# Designing a Minibinder Against Halocyanin

The target is halocyanin: MDEYYSRRRFLASTAVVGAAALAGCSGGGGGDGGGDGGGEETTEAQTTESGGSSGGENVVQVGPGGQLVFEPEEITVSTGDTVTWEFASPSHNVCAYPEMNDEVSIPDGASGFGTMEQGGDSFALVSQGETYEHTFETPGEYTYVCVPHVGSDMIGTVIVE

The starting binder is: QSHFSIPKKEFKSLMRELIEKFRKVKGLEAAVRLHEKLLEDINSEEITKEVIQEFYEKLPEDIRPTTAKYVLEKLGVKLKQ

Here is the predicted structure of the unmutated complex.
Amino acid sequence: MDEYYSRRRFLASTAVVGAAALAGCSGGGGGDGGGDGGGEETTEAQTTESGGSSGGENVVQVGPGGQLVFEPEEITVSTGDTVTWEFASPSHNVCAYPEMNDEVSIPDGASGFGTMEQGGDSFALVSQGETYEHTFETPGEYTYVCVPHVGSDMIGTVIVE
Amino acid sequence: QSHFSIPKKEFKSLMRELIEKFRKVKGLEAAVRLHEKLLEDINSEEITKEVIQEFYEKLPEDIRPTTAKYVLEKLGVKLKQ
Repeated sequence: MDEYYSRRRFLASTAVVGAAALAGCSGGGGGDGGGDGGGEETTEAQTTESGGSSGGENVVQVGPGGQLVFEPEEITVSTGDTVTWEFASPSHNVCAYPEMNDEVSIPDGASGFGTMEQGGDSFALVSQGETYEHTFETPGEYTYVCVPHVGSDMIGTVIVE
Repeated sequence: QSHFSIPKKEFKSLMRELIEKFRKVKGLEAAVRLHEKLLEDINSEEITKEVIQEFYEKLPEDIRPTTAKYVLEKLGVKLKQ
């Protein structure tokens, strides 16, 4: 039964923007000592982000530093969890539709996902600075790709327990 | 005819569509330039599966999988990888 349709808006996923800004608040110590005008400023800047999720939860960076990678390359989540992809550089997408790329593999009975329409343009790119989310309902191992960079091994994995 | 063949103009037009998709992608500029040069070097007026296979094998590895998929989807030709 998939009553979850109407309940999906429950967002653990509301995992609010984590430390959308990073840094600075990285440490209690606020950078180099309090004298540096340190950590509080970053914390302060995050008033809108406070209580939010930070990088490191269910967040995957797409192309950080212009590298052709998903970071982390593999992430493990629980059934019902949402993963967020943050596009850190241009010219990338996320594709987990098995019929659209031979490197993609998803569990039996699972739905595919991607930043493009299923069966659509596998070269549809996502602009830097955008995000994409997917909530995983079926346990198993999902292998996904950036289609334009799959020949450069830009491939990621989500393990859903 | 017992094997695949298409006119050179049609094959080159199809490959140029693919080249334009690659051109929009940062980091593939050198691969695009080689793809273009290899495409222009094809002199056969009829493009057989063998001609496509030889062209494919000269491509940079980073664009081969997508090129093979595109050829299969658009022409029904499965290339040996």

All structures here are predicted, and each effect comes from comparing computed interfaces rather than from measurement.

## Mutant 1

Changing binder leucine 18 to phenylalanine, glutamate 61 to aspartate and aspartate 62 to alanine counts as a loss for predicted binding. Leu18, in helix 1, has no steady target contact, while Glu61 and Asp62, in helix 4, only graze the target near Gly151. The mutant has no reliable placement, which such marginal contacts do not explain. The starting binder remains the working design.

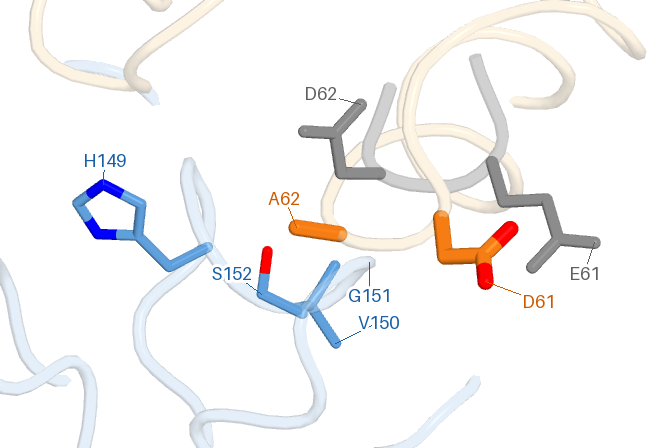
Aspartate 62 to alanine and glutamate 61 to aspartate, overlaid on the earlier pose near target Gly151 and Ser152, with old side chains gray, new ones orange and target residues blue. Each close-up shows one of several predicted models, with close polar atoms joined by dashes; some don't hold up in repeat predictions, and the text doesn't count them.

## Mutant 2

With leucine 18 to phenylalanine, lysine 26 to glutamate and lysine 69 to tyrosine, predicted binding is worse. In the working design, loop residue Lys26 makes backbone hydrogen bonds with target Ser91 and His149. Lys69, in helix 4, hydrogen-bonds to the backbone of target Glu99 and forms a salt bridge with target Asp102. Tyrosine lacks the charge for that bridge, which may be one reason the mutant finds no dependable pose. It is set aside.

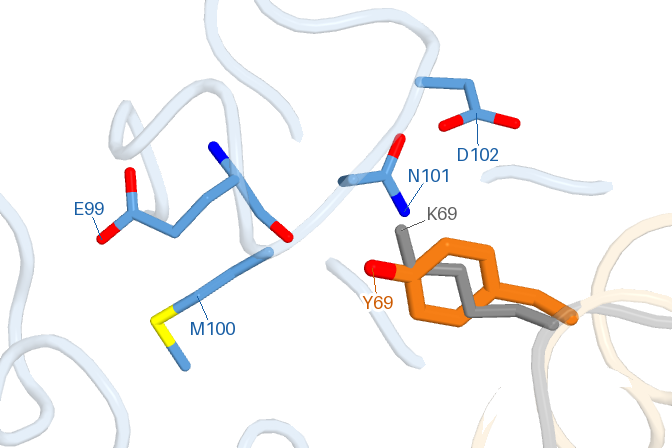
Lysine 69 to tyrosine, overlaid on the earlier pose beside target Glu99 through Asp102.

## Mutant 3

The mutant with lysine 26 to asparagine and threonine 67 to isoleucine, modelled with the target, appears to bind more weakly and is dropped. Its position on the target is uncertain. Thr67, in helix 4, has no lasting contact to lose, so suspicion falls on the shortened loop residue, although isoleucine could also disturb the binder's own packing.

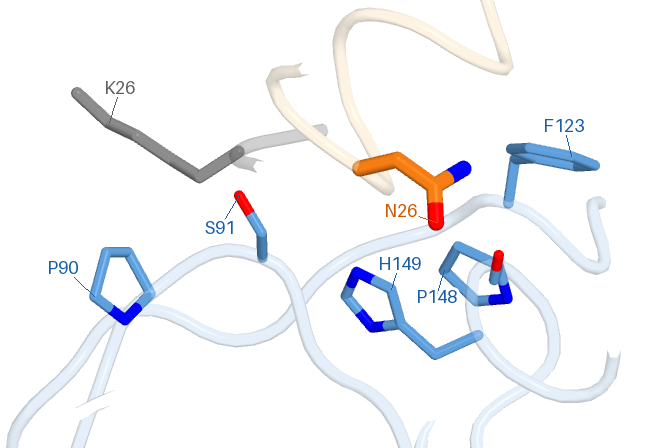
Lysine 26 to asparagine, overlaid on the earlier pose near target Pro90, Ser91 and His149.

## Mutant 4

For valine 25 to tyrosine, lysine 26 to asparagine and aspartate 62 to glycine, the predicted binding outlook is negative. Val25, in the loop, nestles against target Phe123, Pro148 and His149. Tyrosine may be too bulky there, and glycine may loosen helix 4, but there is no trustworthy pose to confirm either idea. The working design stands.

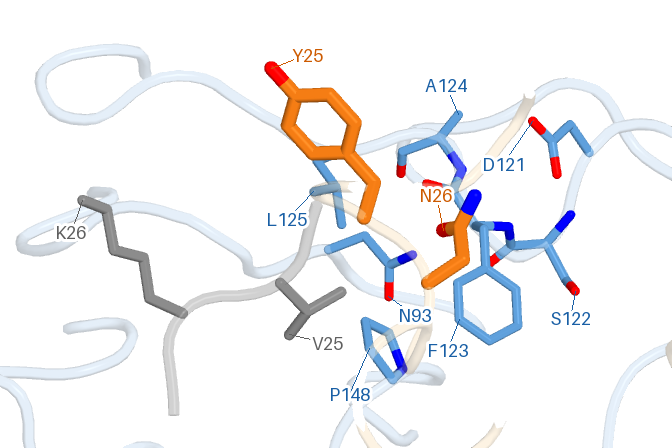
Valine 25 to tyrosine and lysine 26 to asparagine, overlaid on the earlier pose near target Phe123, Leu125 and Pro148.

## Mutant 5

For lysine 26 to glycine, glutamate 61 to proline and threonine 66 to glutamate, the model reports impaired binding. Thr66, in helix 4, rests on target Phe123, and glutamate would bring a negative charge against that nonpolar ring. Glycine and proline also alter backbone flexibility. Any of these could account for the uncertain placement, and none is kept.

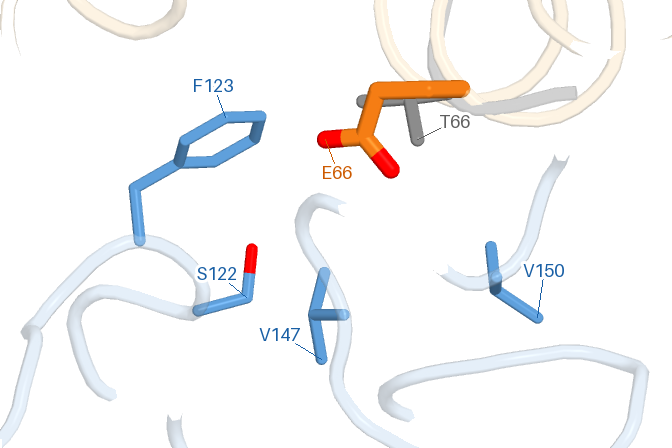
Threonine 66 to glutamate, overlaid on the earlier pose near target Phe123, Val147 and Val150.

## Mutant 6

Lysine 21 to valine, lysine 24 to phenylalanine, leucine 28 to glutamine and lysine 69 to glutamate together amount to a predicted setback. Lys21, in helix 1, pairs with target Asp121 and lies against Phe123, whereas binder Lys24 and Leu28 only brush the target. Valine cannot keep the salt bridge at 21, and Glu69 would face the like-charged target Asp102. Losing both bridges plausibly explains why no clear pose emerges, and the mutant is discarded.

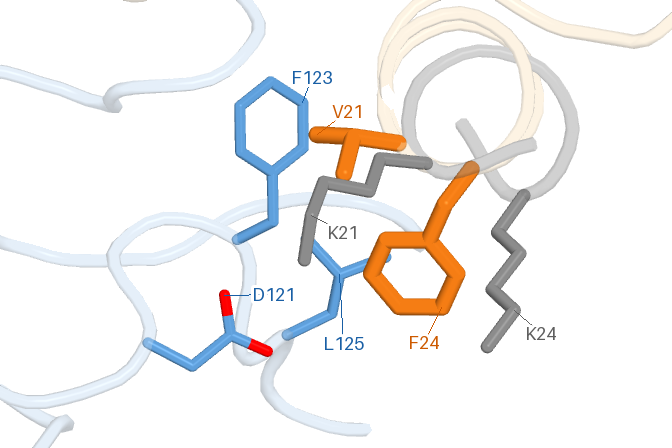
Lysine 21 to valine and lysine 24 to phenylalanine, overlaid on the earlier pose near target Asp121, Phe123 and Leu125.

## Mutant 7

Under lysine 26 to valine and lysine 69 to leucine, modelled binding is poorer. Both replace a long, charged side chain with a hydrophobic one, and leucine can form neither a salt bridge nor a side-chain hydrogen bond in the target's acidic Glu99–Asp102 stretch. The complex cannot be placed reliably, so the working design is unchanged.

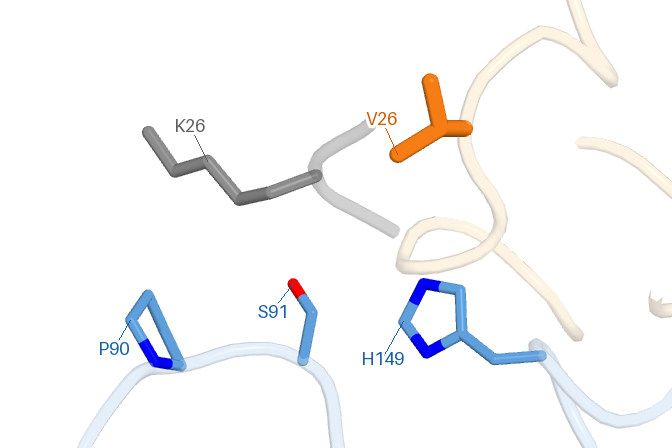
Lysine 26 to valine, overlaid on the earlier pose near target Pro90, Ser91 and His149.

## Mutant 8

The mutant combining lysine 26 to arginine, glutamate 61 to tryptophan, aspartate 62 to asparagine and leucine 72 to arginine looks a much stronger binder in the model. Leu72, in helix 4, had no steady contact, but Arg72 forms a salt bridge with target Asp102. Lys69 gives up that bridge and settles against target Asn101.

Arg26 keeps the backbone hydrogen bond with target Ser91, loses the one with His149 and gains packing on Pro90. Trp61 lies against target Gly151 and Ser152, which Asn62 only skims. Added positive charge and broader packing probably suit this acidic surface, though no single change can be credited. This becomes the working design.

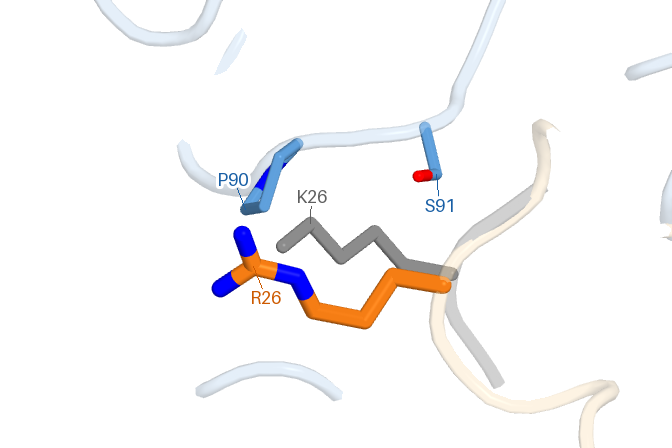
Lysine 26 to arginine beside target Pro90 and Ser91, with the old binder overlaid on the new pose.

## Mutant 9

For glutamate 17 to asparagine, histidine 35 to tyrosine and asparagine 62 to glutamate, the computed binding outlook is positive. Positions 17, in helix 1, and 35, in helix 2, make no steady target contact before or after. Glu62 grazes target Gly151 and Ser152 just as asparagine did. The contacts do not explain the gain, but all three changes are carried forward.

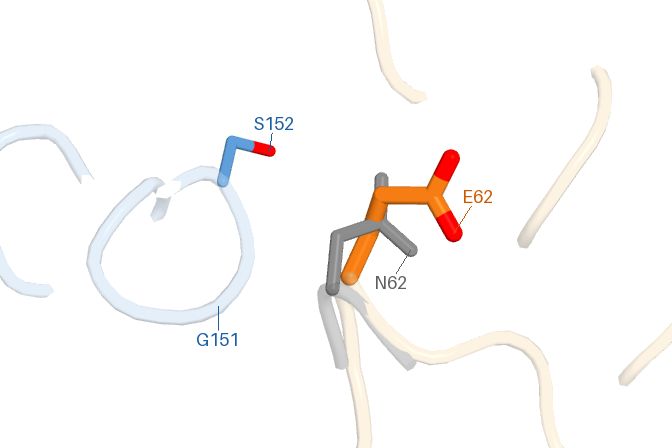
Asparagine 62 to glutamate near target Gly151 and Ser152, with the old binder overlaid on the new pose.

## Mutant 10

For tryptophan 61 to glutamate and isoleucine 63 to valine, the model returns improved binding. By now Trp61 only skims target Gly151, as does the restored glutamate, and position 63, in helix 4, has no steady contact in either form. The cause is again not evident, but the tryptophan is apparently dispensable. Both changes enter the working design.

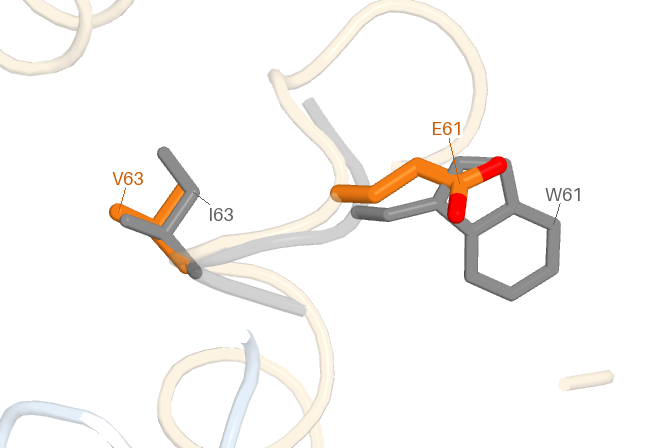
Tryptophan 61 to glutamate and isoleucine 63 to valine, with no target residue near enough to draw.

## Mutant 11

Glutamate 61 to threonine with lysine 69 to aspartate rates as a heavy loss for predicted binding. In the working design, Lys69 reaches the backbone of target Glu99 and lies along Met100 and Asn101. Short, negative aspartate cannot donate that hydrogen bond and is probably repelled by the nearby acids, making it a likelier cause than the peripheral Thr61. The mutant has no credible pose and is rejected.

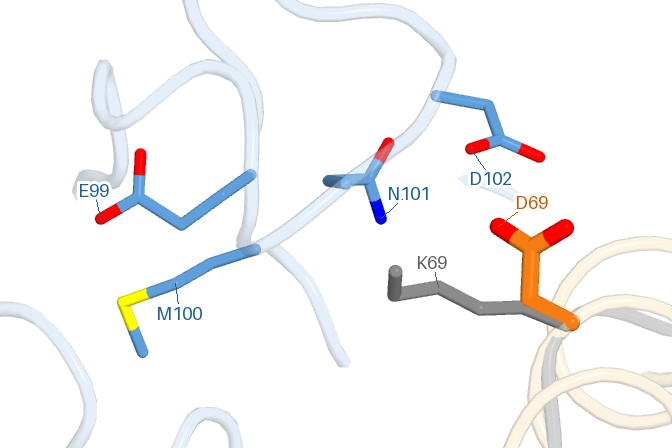
Lysine 69 to aspartate, overlaid on the earlier pose beside target Glu99 through Asp102.

## Mutant 12

With phenylalanine 22 to serine, valine 25 to glutamine and lysine 69 to proline, predicted binding is far worse. Phe22, in helix 1, and Val25 both press on target Phe123. Polar replacements would weaken this hydrophobic cluster, while proline removes the lysine's hydrogen bond and may kink helix 4. No reliable complex results, and the changes are dropped.

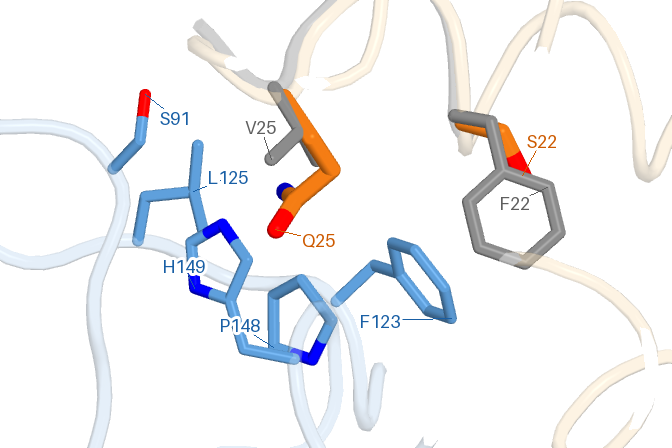
Valine 25 to glutamine and phenylalanine 22 to serine, overlaid on the earlier pose near target Phe123, Pro148 and His149.

## Mutant 13

The mutant carrying phenylalanine 22 to histidine, lysine 24 to glutamate, arginine 26 to glutamate and glutamate 62 to arginine appears much weaker in the modelled complex and is not kept. Yet the contacts largely survive. His22 still meets target Phe123, Glu26 retains target Pro90 and Ser91, and positions 24 and 62 remain marginal. Binder Pro65 even adds packing on target Val150. Contacts alone do not explain the fall; a more polar ring at 22 and a more negative binder may contribute.

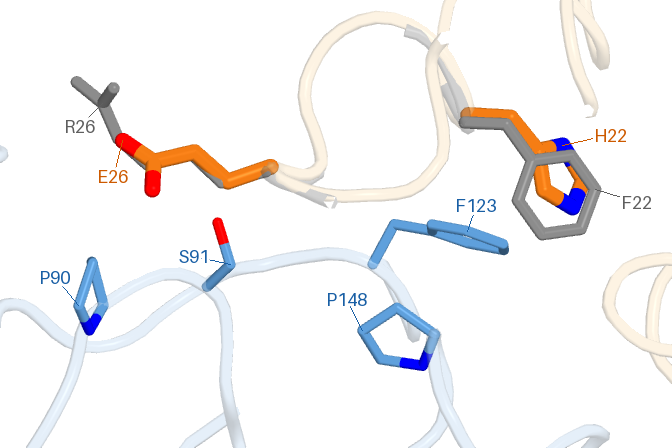
Arginine 26 to glutamate and phenylalanine 22 to histidine near target Pro90, Ser91, Phe123 and Pro148.

## Mutant 14

For lysine 21 to arginine and phenylalanine 22 to valine, the predicted binding outlook is strongly negative. Arginine could in principle keep the salt bridge with target Asp121, whereas valine offers target Phe123 much less surface than an aromatic ring. Val22 is therefore the likelier cause, though the changes are not separated and the pose is unresolved. The working design stays.

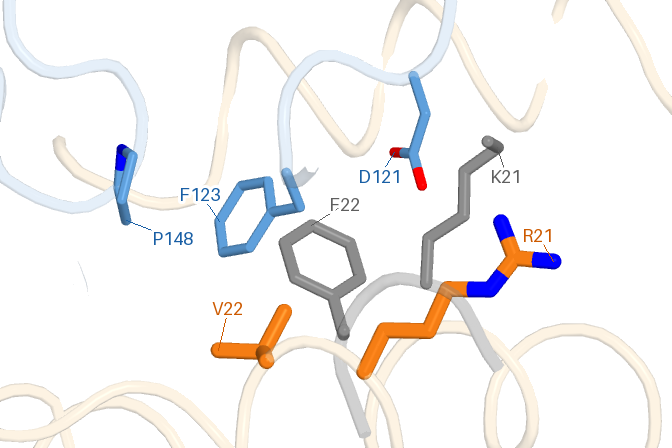
Lysine 21 to arginine and phenylalanine 22 to valine near target Asp121, Phe123 and Pro148.

## Mutant 15

For lysine 24 to leucine, glutamate 61 to isoleucine, proline 65 to leucine and lysine 69 to histidine, the model indicates severely impaired binding. Positions 24 and 61 are peripheral, but Pro65, in helix 4, sits against target Gly151. Histidine is shorter than lysine and mostly uncharged, so it may fail to reach the backbone of target Glu99. With no dependable pose, the cause stays uncertain, and the mutant is set aside.

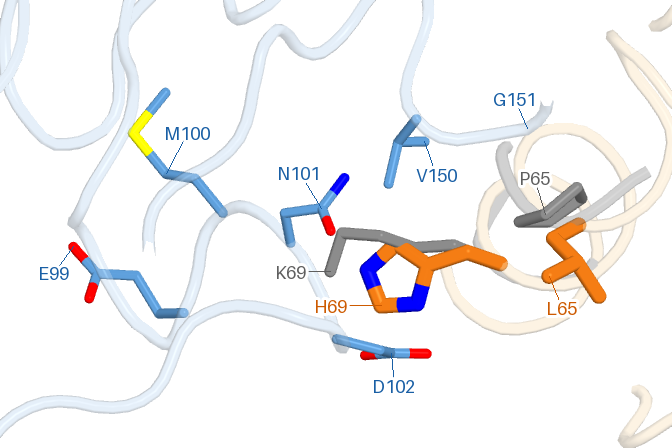
Lysine 69 to histidine and proline 65 to leucine, overlaid on the earlier pose near target Glu99 through Asp102, Val150 and Gly151.

## Mutant 16

Phenylalanine 22 to tryptophan, lysine 24 to methionine and proline 65 to arginine are together about neutral for predicted binding. Trp22 keeps the packing on target Phe123 and hydrogen-bonds to the backbone of Pro148. Met24 gains a backbone hydrogen bond with target Ser91. Arg65 forms salt bridges with target Glu103 and Asp153 and hydrogen-bonds to the backbone of Val150 and Gly151.

Binder Arg26 also regains its bond with target His149, but Val25 loses contact with target Phe123. That loss, or the cost of burying polar groups, may offset the additions. The working design is retained.

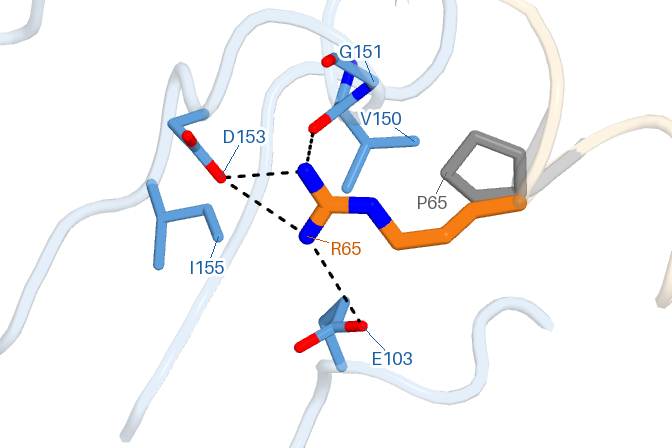
Proline 65 to arginine near target Glu103, Val150, Gly151 and Asp153.

## Mutant 17

Under lysine 69 to serine and arginine 72 to histidine, modelled binding is much worse. The binder adopts a different pose. Ser69 leaves the target's Glu99–Asn101 stretch to lie against Phe123 and Pro148, bonding to the latter's backbone. His72 loses the salt bridge with target Asp102 and finds no steady replacement. The two long, basic side chains probably anchor helix 4, and they are kept.

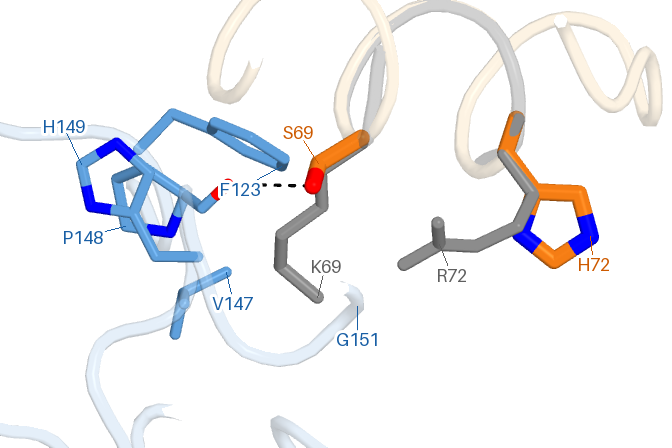
Lysine 69 to serine and arginine 72 to histidine near target Phe123, Pro148 and His149, with the old binder overlaid on the new pose.

## The final design and what the target favors

The best design overall is mutant 10: QSHFSIPKKEFKSLMRNLIEKFRKVRGLEAAVRLYEKLLEDINSEEITKEVIQEFYEKLPEEVRPTTAKYVREKLGVKLKQ

It differs from the start by Asn17, Arg26, Tyr35, Glu62, Val63 and Arg72. Its interface is confidently modelled, and its predicted binding is far better.

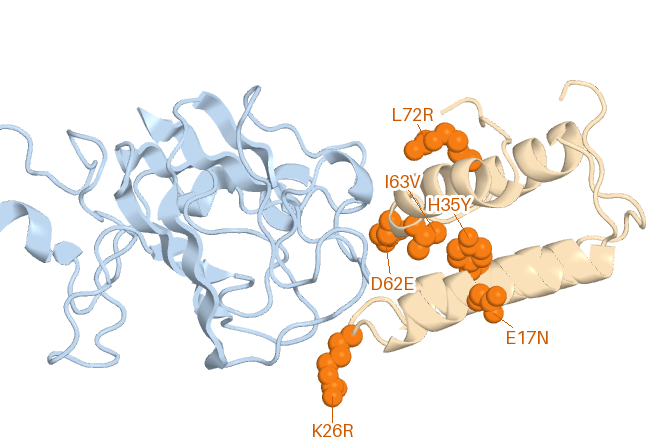
The final complex, with the target pale blue, the binder pale orange and the changed side chains as orange spheres.

The predictions favor a hydrophobic center, with binder Phe22, Val25 and Thr66 around target Phe123 and Pro65 against target Gly151. Position 22 seems to need a large aromatic ring, and position 25 a compact nonpolar side chain.

Around this center, they favor long, basic binder residues: Lys21 for target Asp121, Arg26 for Pro90 and Ser91, Lys69 for the Glu99 backbone and Arg72 for Asp102. Every mutant that replaces Lys69 fares worse, although each also carries other changes.

The models argue against acidic or short side chains at these basic positions, and against shrinking Phe22 or making the center more polar. Extra contacts alone do not ensure a predicted gain.